Target, a Single Cache domain-containing protein from Spirochaetota: MKKTKSQFLAMLLLLCCSISFAEELSEKEKKSIVVKLVQRGVEFIKTNGIEKAKEEFANKKGAFLQGEFYLFVLRDDGLTIVNGGVPKLNNKNVIDFKDSNGKYFVKDFIKTANTSGKGWVSYVWPHKITKKMINKNTYIEKIPGTNLLVCGGY

Starting minibinder: MSEYSEAIEYVEKLLEKLSKGETISPEDLEKGYYLLEYGEFDDDEAFDEFFEKFQEFLRMLFKQ

Folding the sequences together gives this model.
Amino acid sequence: MKKTKSQFLAMLLLLCCSISFAEELSEKEKKSIVVKLVQRGVEFIKTNGIEKAKEEFANKKGAFLQGEFYLFVLRDDGLTIVNGGVPKLNNKNVIDFKDSNGKYFVKDFIKTANTSGKGWVSYVWPHKITKKMINKNTYIEKIPGTNLLVCGGY
Amino acid sequence: MSEYSEAIEYVEKLLEKLSKGETISPEDLEKGYYLLEYGEFDDDEAFDEFFEKFQEFLRMLFKQ
Repeated sequence: MKKTKSQFLAMLLLLCCSISFAEELSEKEKKSIVVKLVQRGVEFIKTNGIEKAKEEFANKKGAFLQGEFYLFVLRDDGLTIVNGGVPKLNNKNVIDFKDSNGKYFVKDFIKTANTSGKGWVSYVWPHKITKKMINKNTYIEKIPGTNLLVCGGY
Repeated sequence: MSEYSEAIEYVEKLLEKLSKGETISPEDLEKGYYLLEYGEFDDDEAFDEFFEKFQEFLRMLFKQ
């Protein structure tokens, strides 16, 4: 029967399309993921405190490591409180980081937090695979009433 | 050779370049930041030594 073959082919095509859509995220999708992740991080700190956030944001099986996406929390003087993707940076001050274009992007994170409360900063950073500097976008949100910034990038 | 040895040797070469007045390229910075985020270090003390030297390099490179 024609319908039986068509249903099987359509199901295979849907499976192939699903696999294709899962392979790469658009810029819009990455931005949405990062904003939601940062917002969830802010709420987690407000509810559970910073000490619990230090543990949970670095938890490889936790809710704050999603593929390539992770959170980092800075104090407004550039001290790393926790970096879920690069735990070795914990307790390191990164205020002097400057990209190859001369941009003090950590100072820009702090400026964004202190002026707008939240926003995006773009800078260049090495890609994991190619090892070359590529454009990176970091979303920052200040936790009101604190000196803490919750950050996430793509 | 371990990534710890390569990372320290790399940063010491950068500091030497600056002391001789040699030009630091974007590629010189790329490797430093790559090691910082993606490098595998034997322990926290190894990373701390790399980080301190790399920060010294950045301060000297961008001195005002």

All structures and binding effects described here are predicted by computer, and none is measured in a laboratory.

## Design 1: Leucine to valine

Q: What does L36V do in the binder's second helix?

A: It scores above the starting design and becomes the parent, the best design so far and the base for further substitutions. L36 lies against the target's L89 and F97, while the shorter valine touches only L89. The binder's F47 also loses contact with target K92. Fewer contacts do not explain a gain, though a compact side chain may fit this hydrophobic patch more easily.

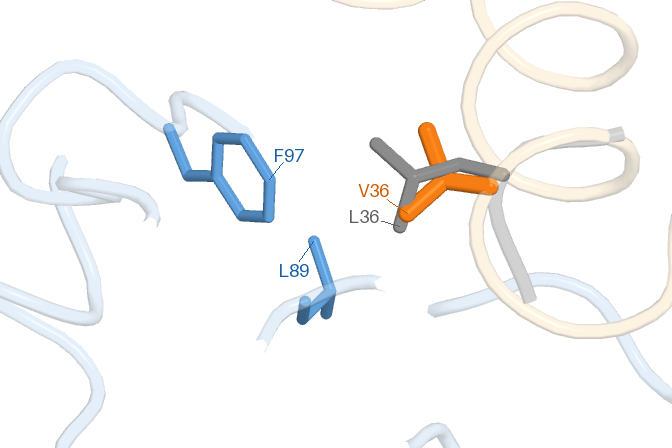
L36V beside target L89 and F97, with the old side chain in gray, the new one in orange and target residues in blue. These views use one predicted model apiece and draw its polar contacts as dashes; a bond that most other predictions lack is treated as absent in the text.

## Design 2: Threonine and arginine in helix 2

Q: How does E30T+Y38R fare?

A: The pair scores below the parent and is dropped. Threonine at 30 touches the target's P126 and M133 but lacks the glutamate's hydrogen bond to the M133 backbone. Arginine at 38 gives up the tyrosine's hydrogen bond to the target's P126 backbone and puts a positive charge near target K128. Lost bonds and charge repulsion could both contribute.

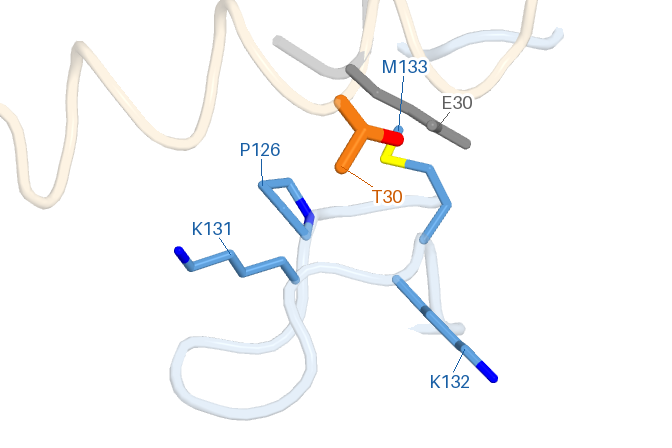
E30T with target P126, K131, K132 and M133.

## Design 3: Serine at 51

Q: What happens with F51S in the third helix?

A: This design scores far below the parent and is discarded. The binder's F51 rests against the target's L89, K92 and F97, and with serine there, no reliable bound arrangement is predicted. A small polar side chain presumably cannot replace the ring's broad nonpolar surface.

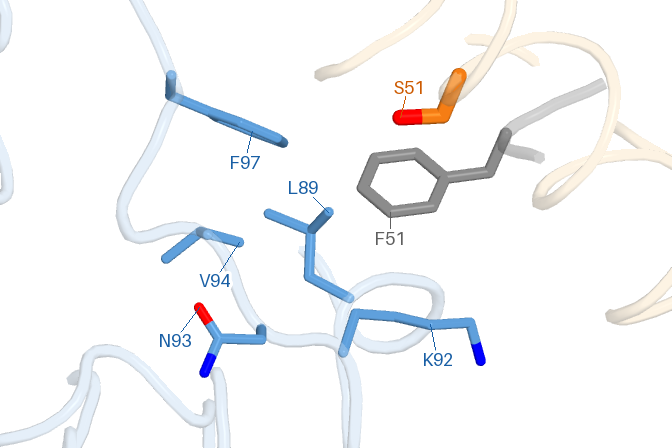
F51S with target L89, K92, N93, V94 and F97.

## Design 4: Glutamate to valine

Q: How does E37V compare with the parent?

A: It scores above it and is carried forward. The glutamate in helix 2 hydrogen bonds to the target's Y70 and W125. Valine gives up those bonds, keeps touching V86 and W125, and adds P126. These neighbors are largely nonpolar, so avoiding the cost of burying a charge may outweigh the lost bonds. Nearby, the binder's E30 moves its hydrogen bond from the target's M133 backbone to S100.

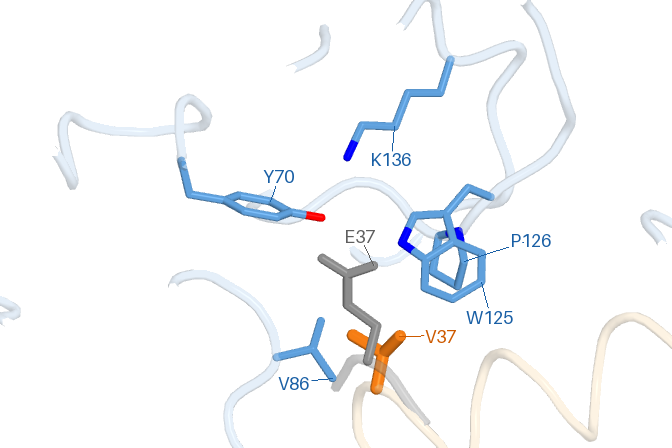
E37V with target Y70, V86, W125, P126 and K136.

## Design 5: Lysine and histidine

Q: What is the effect of E30K+F47H?

A: The result scores far below the parent, so neither substitution stays. In the parent, E30 bonds to target S100 and touches M133, while F47 in helix 3 lies against target K88. The variant has no dependable modelled placement. The charge reversal near a lysine-rich surface could be responsible, as could the more polar ring at 47.

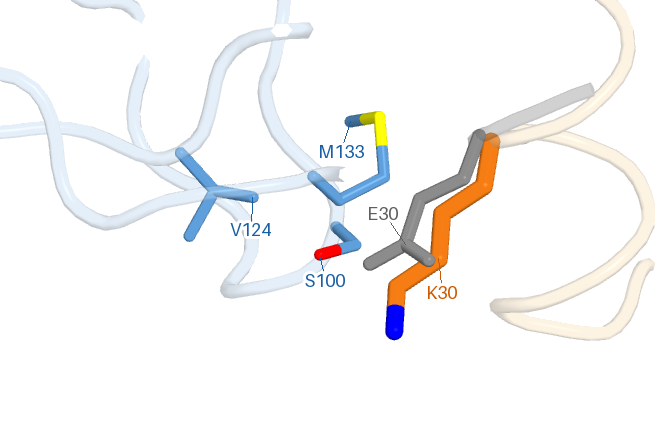
E30K with target S100, V124 and M133.

## Design 6: Isoleucine at 61

Q: Does L61I make a difference?

A: It scores about level with the parent, which stays in place. L61, near the end of helix 3, has no consistent contact with the target, and isoleucine only grazes target K98. A conservative change at the edge of the interface seems to matter little.

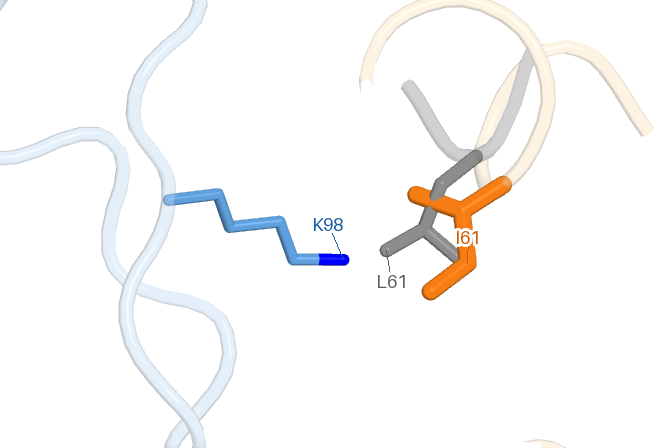
L61I with target K98.

## Design 7: Three positions along helix 2

Q: Where does E30F+Y33W+Y34R land?

A: It scores far below the parent and is set aside. The parent's Y33 nestles among the target's F97, K98, W125 and P126 and hydrogen bonds to the K98 backbone. E30 bonds to target S100, while Y34 only brushes the surface. The variant cannot be placed on the target with confidence. Tryptophan may crowd the site at 33, but phenylalanine also removes a polar group and arginine adds charge near target lysines, so the cause is unresolved.

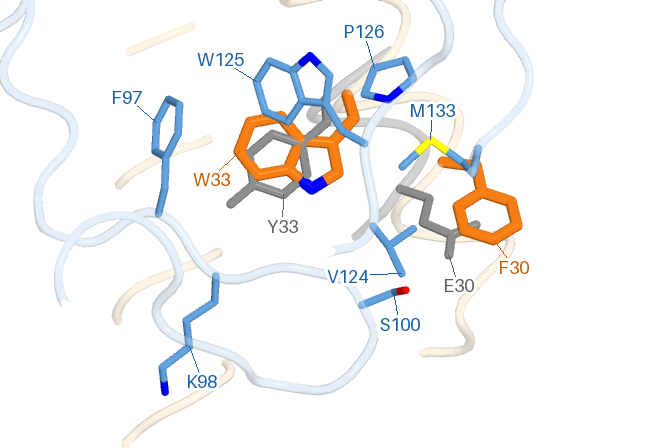
Y33W and E30F with target F97, K98, S100, V124, W125, P126 and M133.

## Design 8: Methionine and tyrosine

Q: What comes of Y33M+L61Y?

A: This pair scores far below the parent and is not kept. Methionine at 33 still reaches the target's F97, W125 and P126, but loses both the contact with K98 and the hydrogen bond to its backbone. The binder's Y38 also loses its bond to the target's H127 backbone. Tyrosine at 61 makes no lasting target contact. That points toward position 33, although the two substitutions are not tested separately.

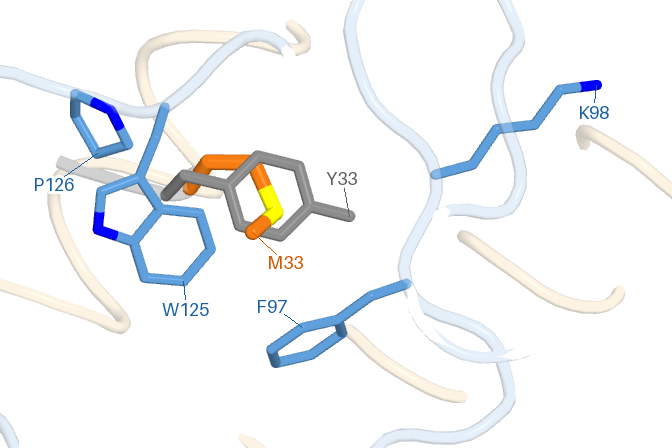
Y33M with target F97, K98, W125 and P126.

## Design 9: Late in helix 3

Q: How does the binder respond to L58T+L61F?

A: It scores far below the parent, and both substitutions are dropped. L58 leans on the target's F97, whereas threonine only skims D96 and K98. Phenylalanine at 61 does not engage the target. A new salt bridge from binder R59 to target D96 is not enough to compensate. Lost nonpolar cover on F97 is a plausible cause, though an aromatic ring at 61, also present in design 8, could have its own cost.

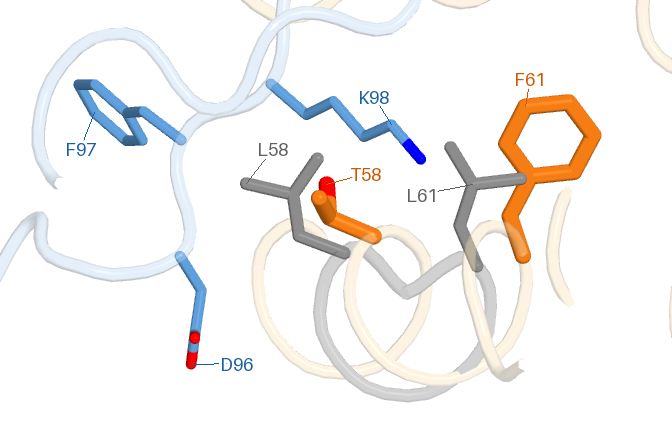
L58T and L61F with target D96, F97 and K98.

## Design 10: Across two helices

Q: What does P26E+F51L+Q55R bring?

A: The combination scores far below the parent and goes no further. Glutamate at 26, in helix 2, touches target S100 more fully than proline does. Arginine at 55 keeps the glutamine's hydrogen bond to the target's N93 backbone and adds a salt bridge with D96. However, leucine at 51 no longer reaches target L89, and binder E30 loses its bond to S100. Given F51S, the missing ring is a reasonable suspect, but it is not isolated here.

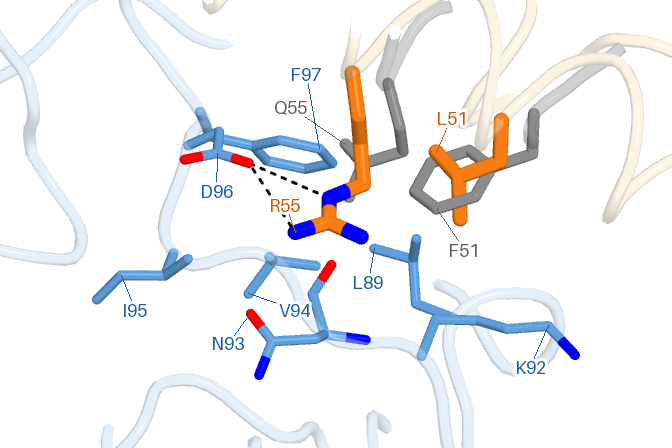
F51L and Q55R with target L89, K92, N93, V94, I95, D96 and F97.

## Design 11: Neighbors at 29 and 30

Q: What follows from L29I+E30D?

A: The design scores above the parent and takes its place. In helix 2, isoleucine touches the target's D99 and S100 just as leucine does. Aspartate keeps the hydrogen bond to S100 and the contact with M133, and the binder's R59 forms a salt bridge with target D96. A shorter acid may hold its bond with less loss of flexibility, but the gain belongs to the pair.

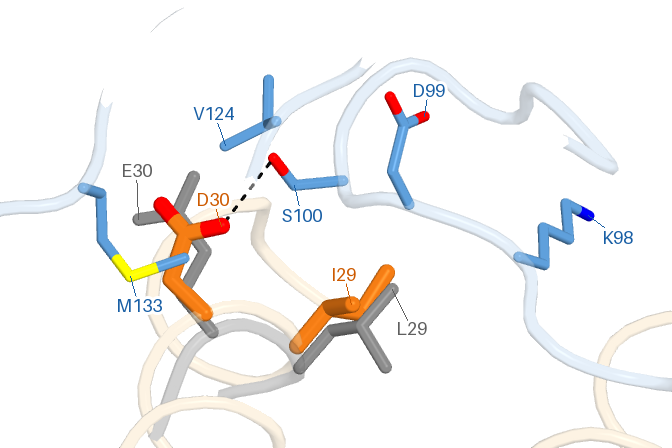
E30D and L29I with target K98, D99, S100, V124 and M133.

## Design 12: Three scattered sites

Q: How does S2N+Y38D+E56L compare?

A: It scores roughly the same as the parent and is not adopted. Binder positions 2 and 56 stay clear of the target. Y38 touches the target's P126 and K131 and hydrogen bonds to the backbones of H127 and K128. Aspartate trades most of this for a salt bridge with K131. The exchange looks about even, suggesting that this lysine-rich loop accepts an acid more readily than the arginine of design 2.

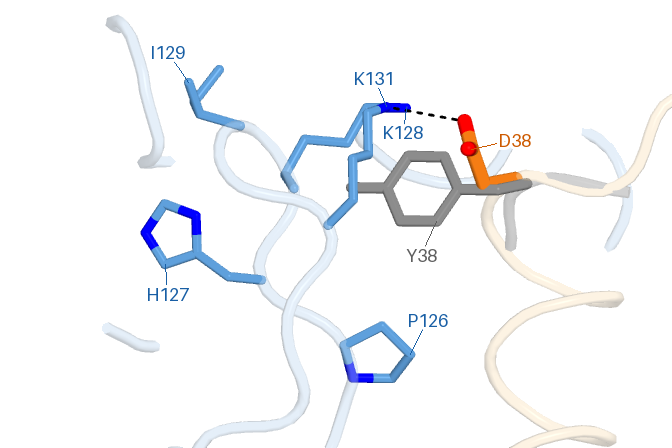
Y38D with target P126, H127, K128, I129 and K131.

## Design 13: Two amide side chains

Q: What happens with V36Q+R59N?

A: The pair scores far below the parent and is rejected. Glutamine at 36 touches target F97 instead of L89, and the backbone hydrogen bond from this position to target K88 disappears. Asparagine at 59 exchanges the salt bridge with target D96 for a hydrogen bond to K98. The binder shifts, so that its Y33 leaves F97 and its D30 stops bonding to S100. A polar group in the hydrophobic patch, the lost salt bridge, or both may drive the move.

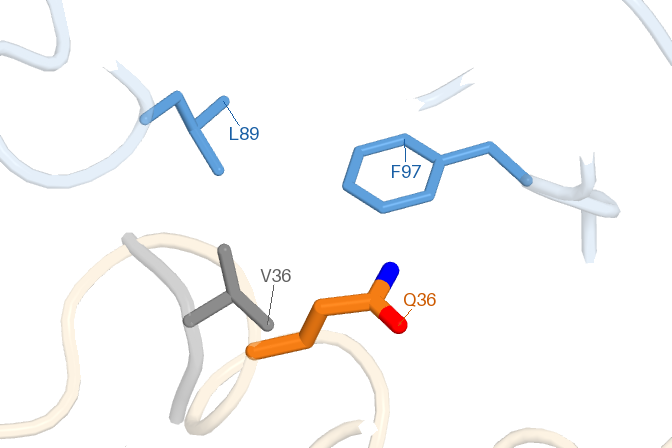
V36Q with target L89 and F97.

## Design 14: Valine to isoleucine

Q: What does one extra carbon do in V37I?

A: The design scores far below the parent, so valine stays. Isoleucine touches the same target residues, V86, W125 and P126, and even gains a backbone hydrogen bond to K88. The binder's Y38 loses contact with target P126. These changes hardly explain so large a drop, but the site may be too tight for the bigger side chain.

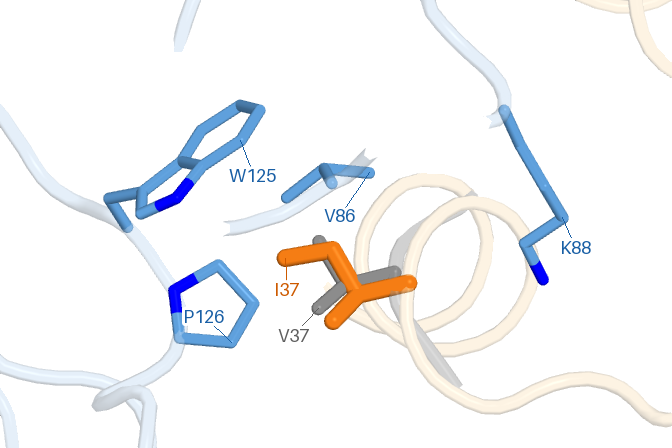
V37I with target V86, K88, W125 and P126.

## Design 15: Positions 30 and 37 together

Q: How does D30Q+V37I fare?

A: It too scores far below the parent and is dropped. Glutamine preserves the hydrogen bond to target S100 and the contact with M133. Isoleucine keeps valine's partners, while binder Y38 again comes away from target P126. Since V37I alone causes a large fall, this says little about glutamine at 30, except that it does not rescue the design.

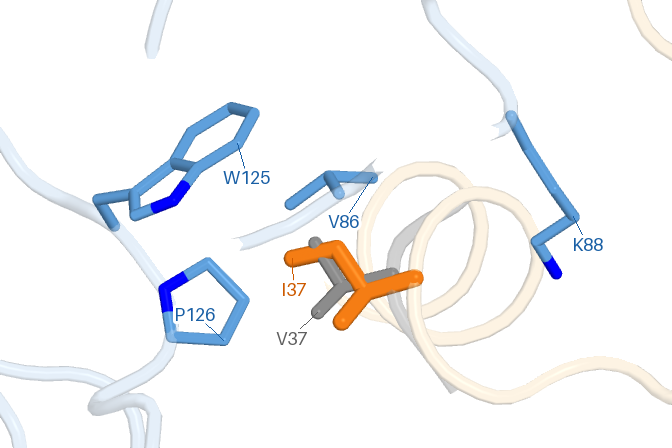
V37I with target V86, K88, W125 and P126.

## Design 16: Isoleucine at 34

Q: What does Y34I change?

A: It scores on a par with the parent, and tyrosine is retained. Y34 in helix 2 makes only glancing contact with the target's P126 and K131, while isoleucine settles against P126 and M133. The closer contact brings no clear predicted benefit, so this position appears to have some latitude.

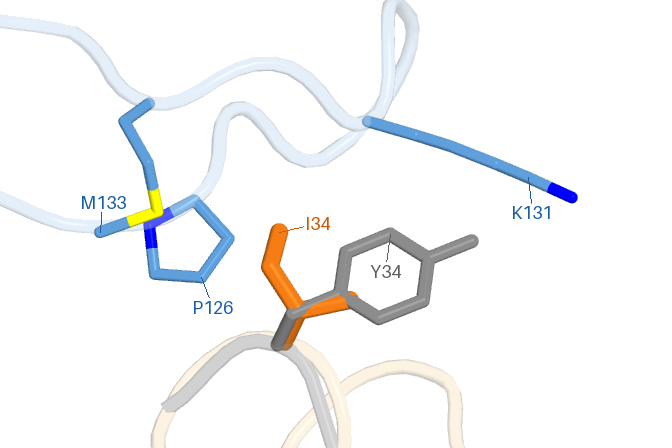
Y34I with target P126, K131 and M133.

## Design 17: Two loops and a helix end

Q: What is the result of Y4R+D42K+F62A?

A: It scores above the parent, and all three substitutions carry forward. Binder positions 4 and 42 lie in loops and have no persistent target contact before or after. F62, at the end of helix 3, rests on the target's K98 and Y104, which alanine scarcely reaches. The contacts do not account for the gain, although they suggest that the ring at 62 is dispensable.

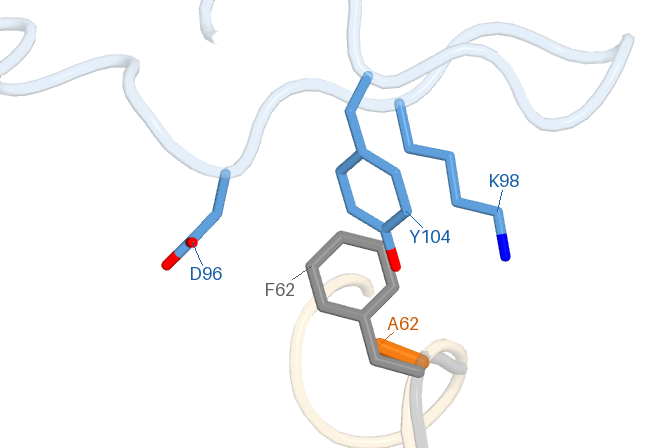
F62A with target D96, K98 and Y104.

## Design 18: Arginine and isoleucine

Q: How does S19R+Q55I turn out?

A: This design scores above the parent and replaces it. Position 19, in the binder's first helix, stays off the target. Isoleucine at 55 gives up the glutamine's hydrogen bond to the target's N93 backbone and lies against F97. Binder F51 also gains contact with target V94, and binder F41 with target K88. A more continuous nonpolar surface around F97 could explain the gain, though S19R may contribute.

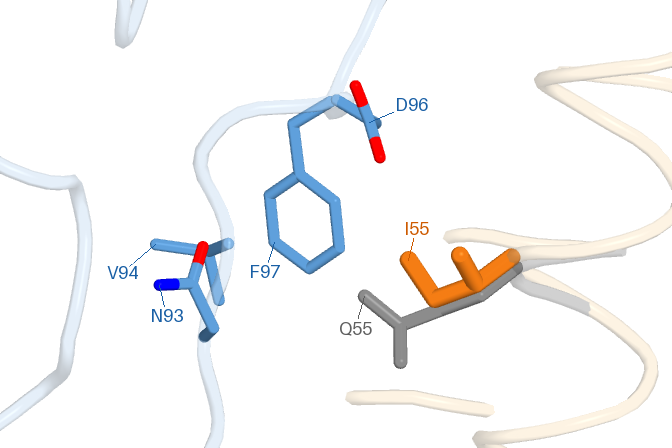
Q55I with target N93, V94, D96 and F97.

## What the target wants

The best design overall is design 18, which scores far above the start and has a confidently predicted interface. It carries Y4R+S19R+L29I+E30D+L36V+E37V+D42K+Q55I+F62A.

Final sequence: MSERSEAIEYVEKLLEKLRKGETISPEDIDKGYYLVVYGEFKDDEAFDEFFEKFIEFLRMLAKQ

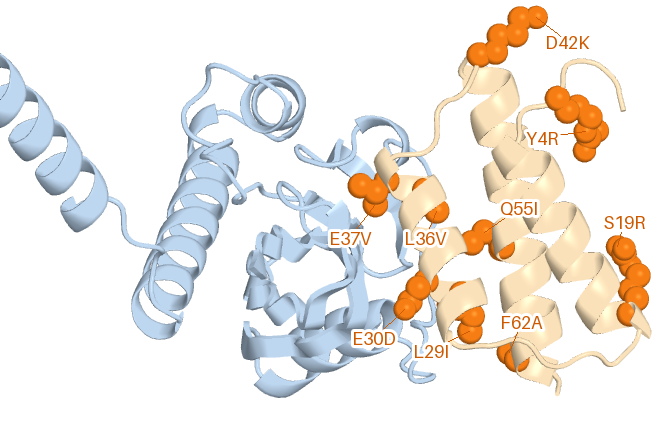
The whole final complex, with the target in pale blue, the binder in pale orange and side chains that differ from the start as orange spheres.

The predictions favor a nonpolar center built from the binder's second and third helices. Binder Y33, F51, I55 and L58 surround the target's F97. The tyrosine at 33 offers both a ring and a hydrogen bond to the target's K98 backbone, while the phenylalanine at 51 also covers L89, K92 and V94. Small hydrophobic side chains suit 36 and 37, with the clearest evidence at 37, where valine scores above both glutamate and isoleucine.

Around that center, the modelled interface uses well-matched polar partners. Binder D30 bonds to target S100, D48 pairs with K92, and R59 pairs with D96. Binder Y38 bonds to the backbone of the target's H127 and K128, though aspartate appears tolerable there. The rings of binder F41 and F47 lie against target K88, and positions 34 and 62 look more forgiving.

The predictions argue against a small polar residue at 51 and against charge or extra bulk at 37. Less firmly, because these changes come in combinations, they discourage replacing Y33, putting polar residues at 36 or 58, and placing positive charge at 30 or 38.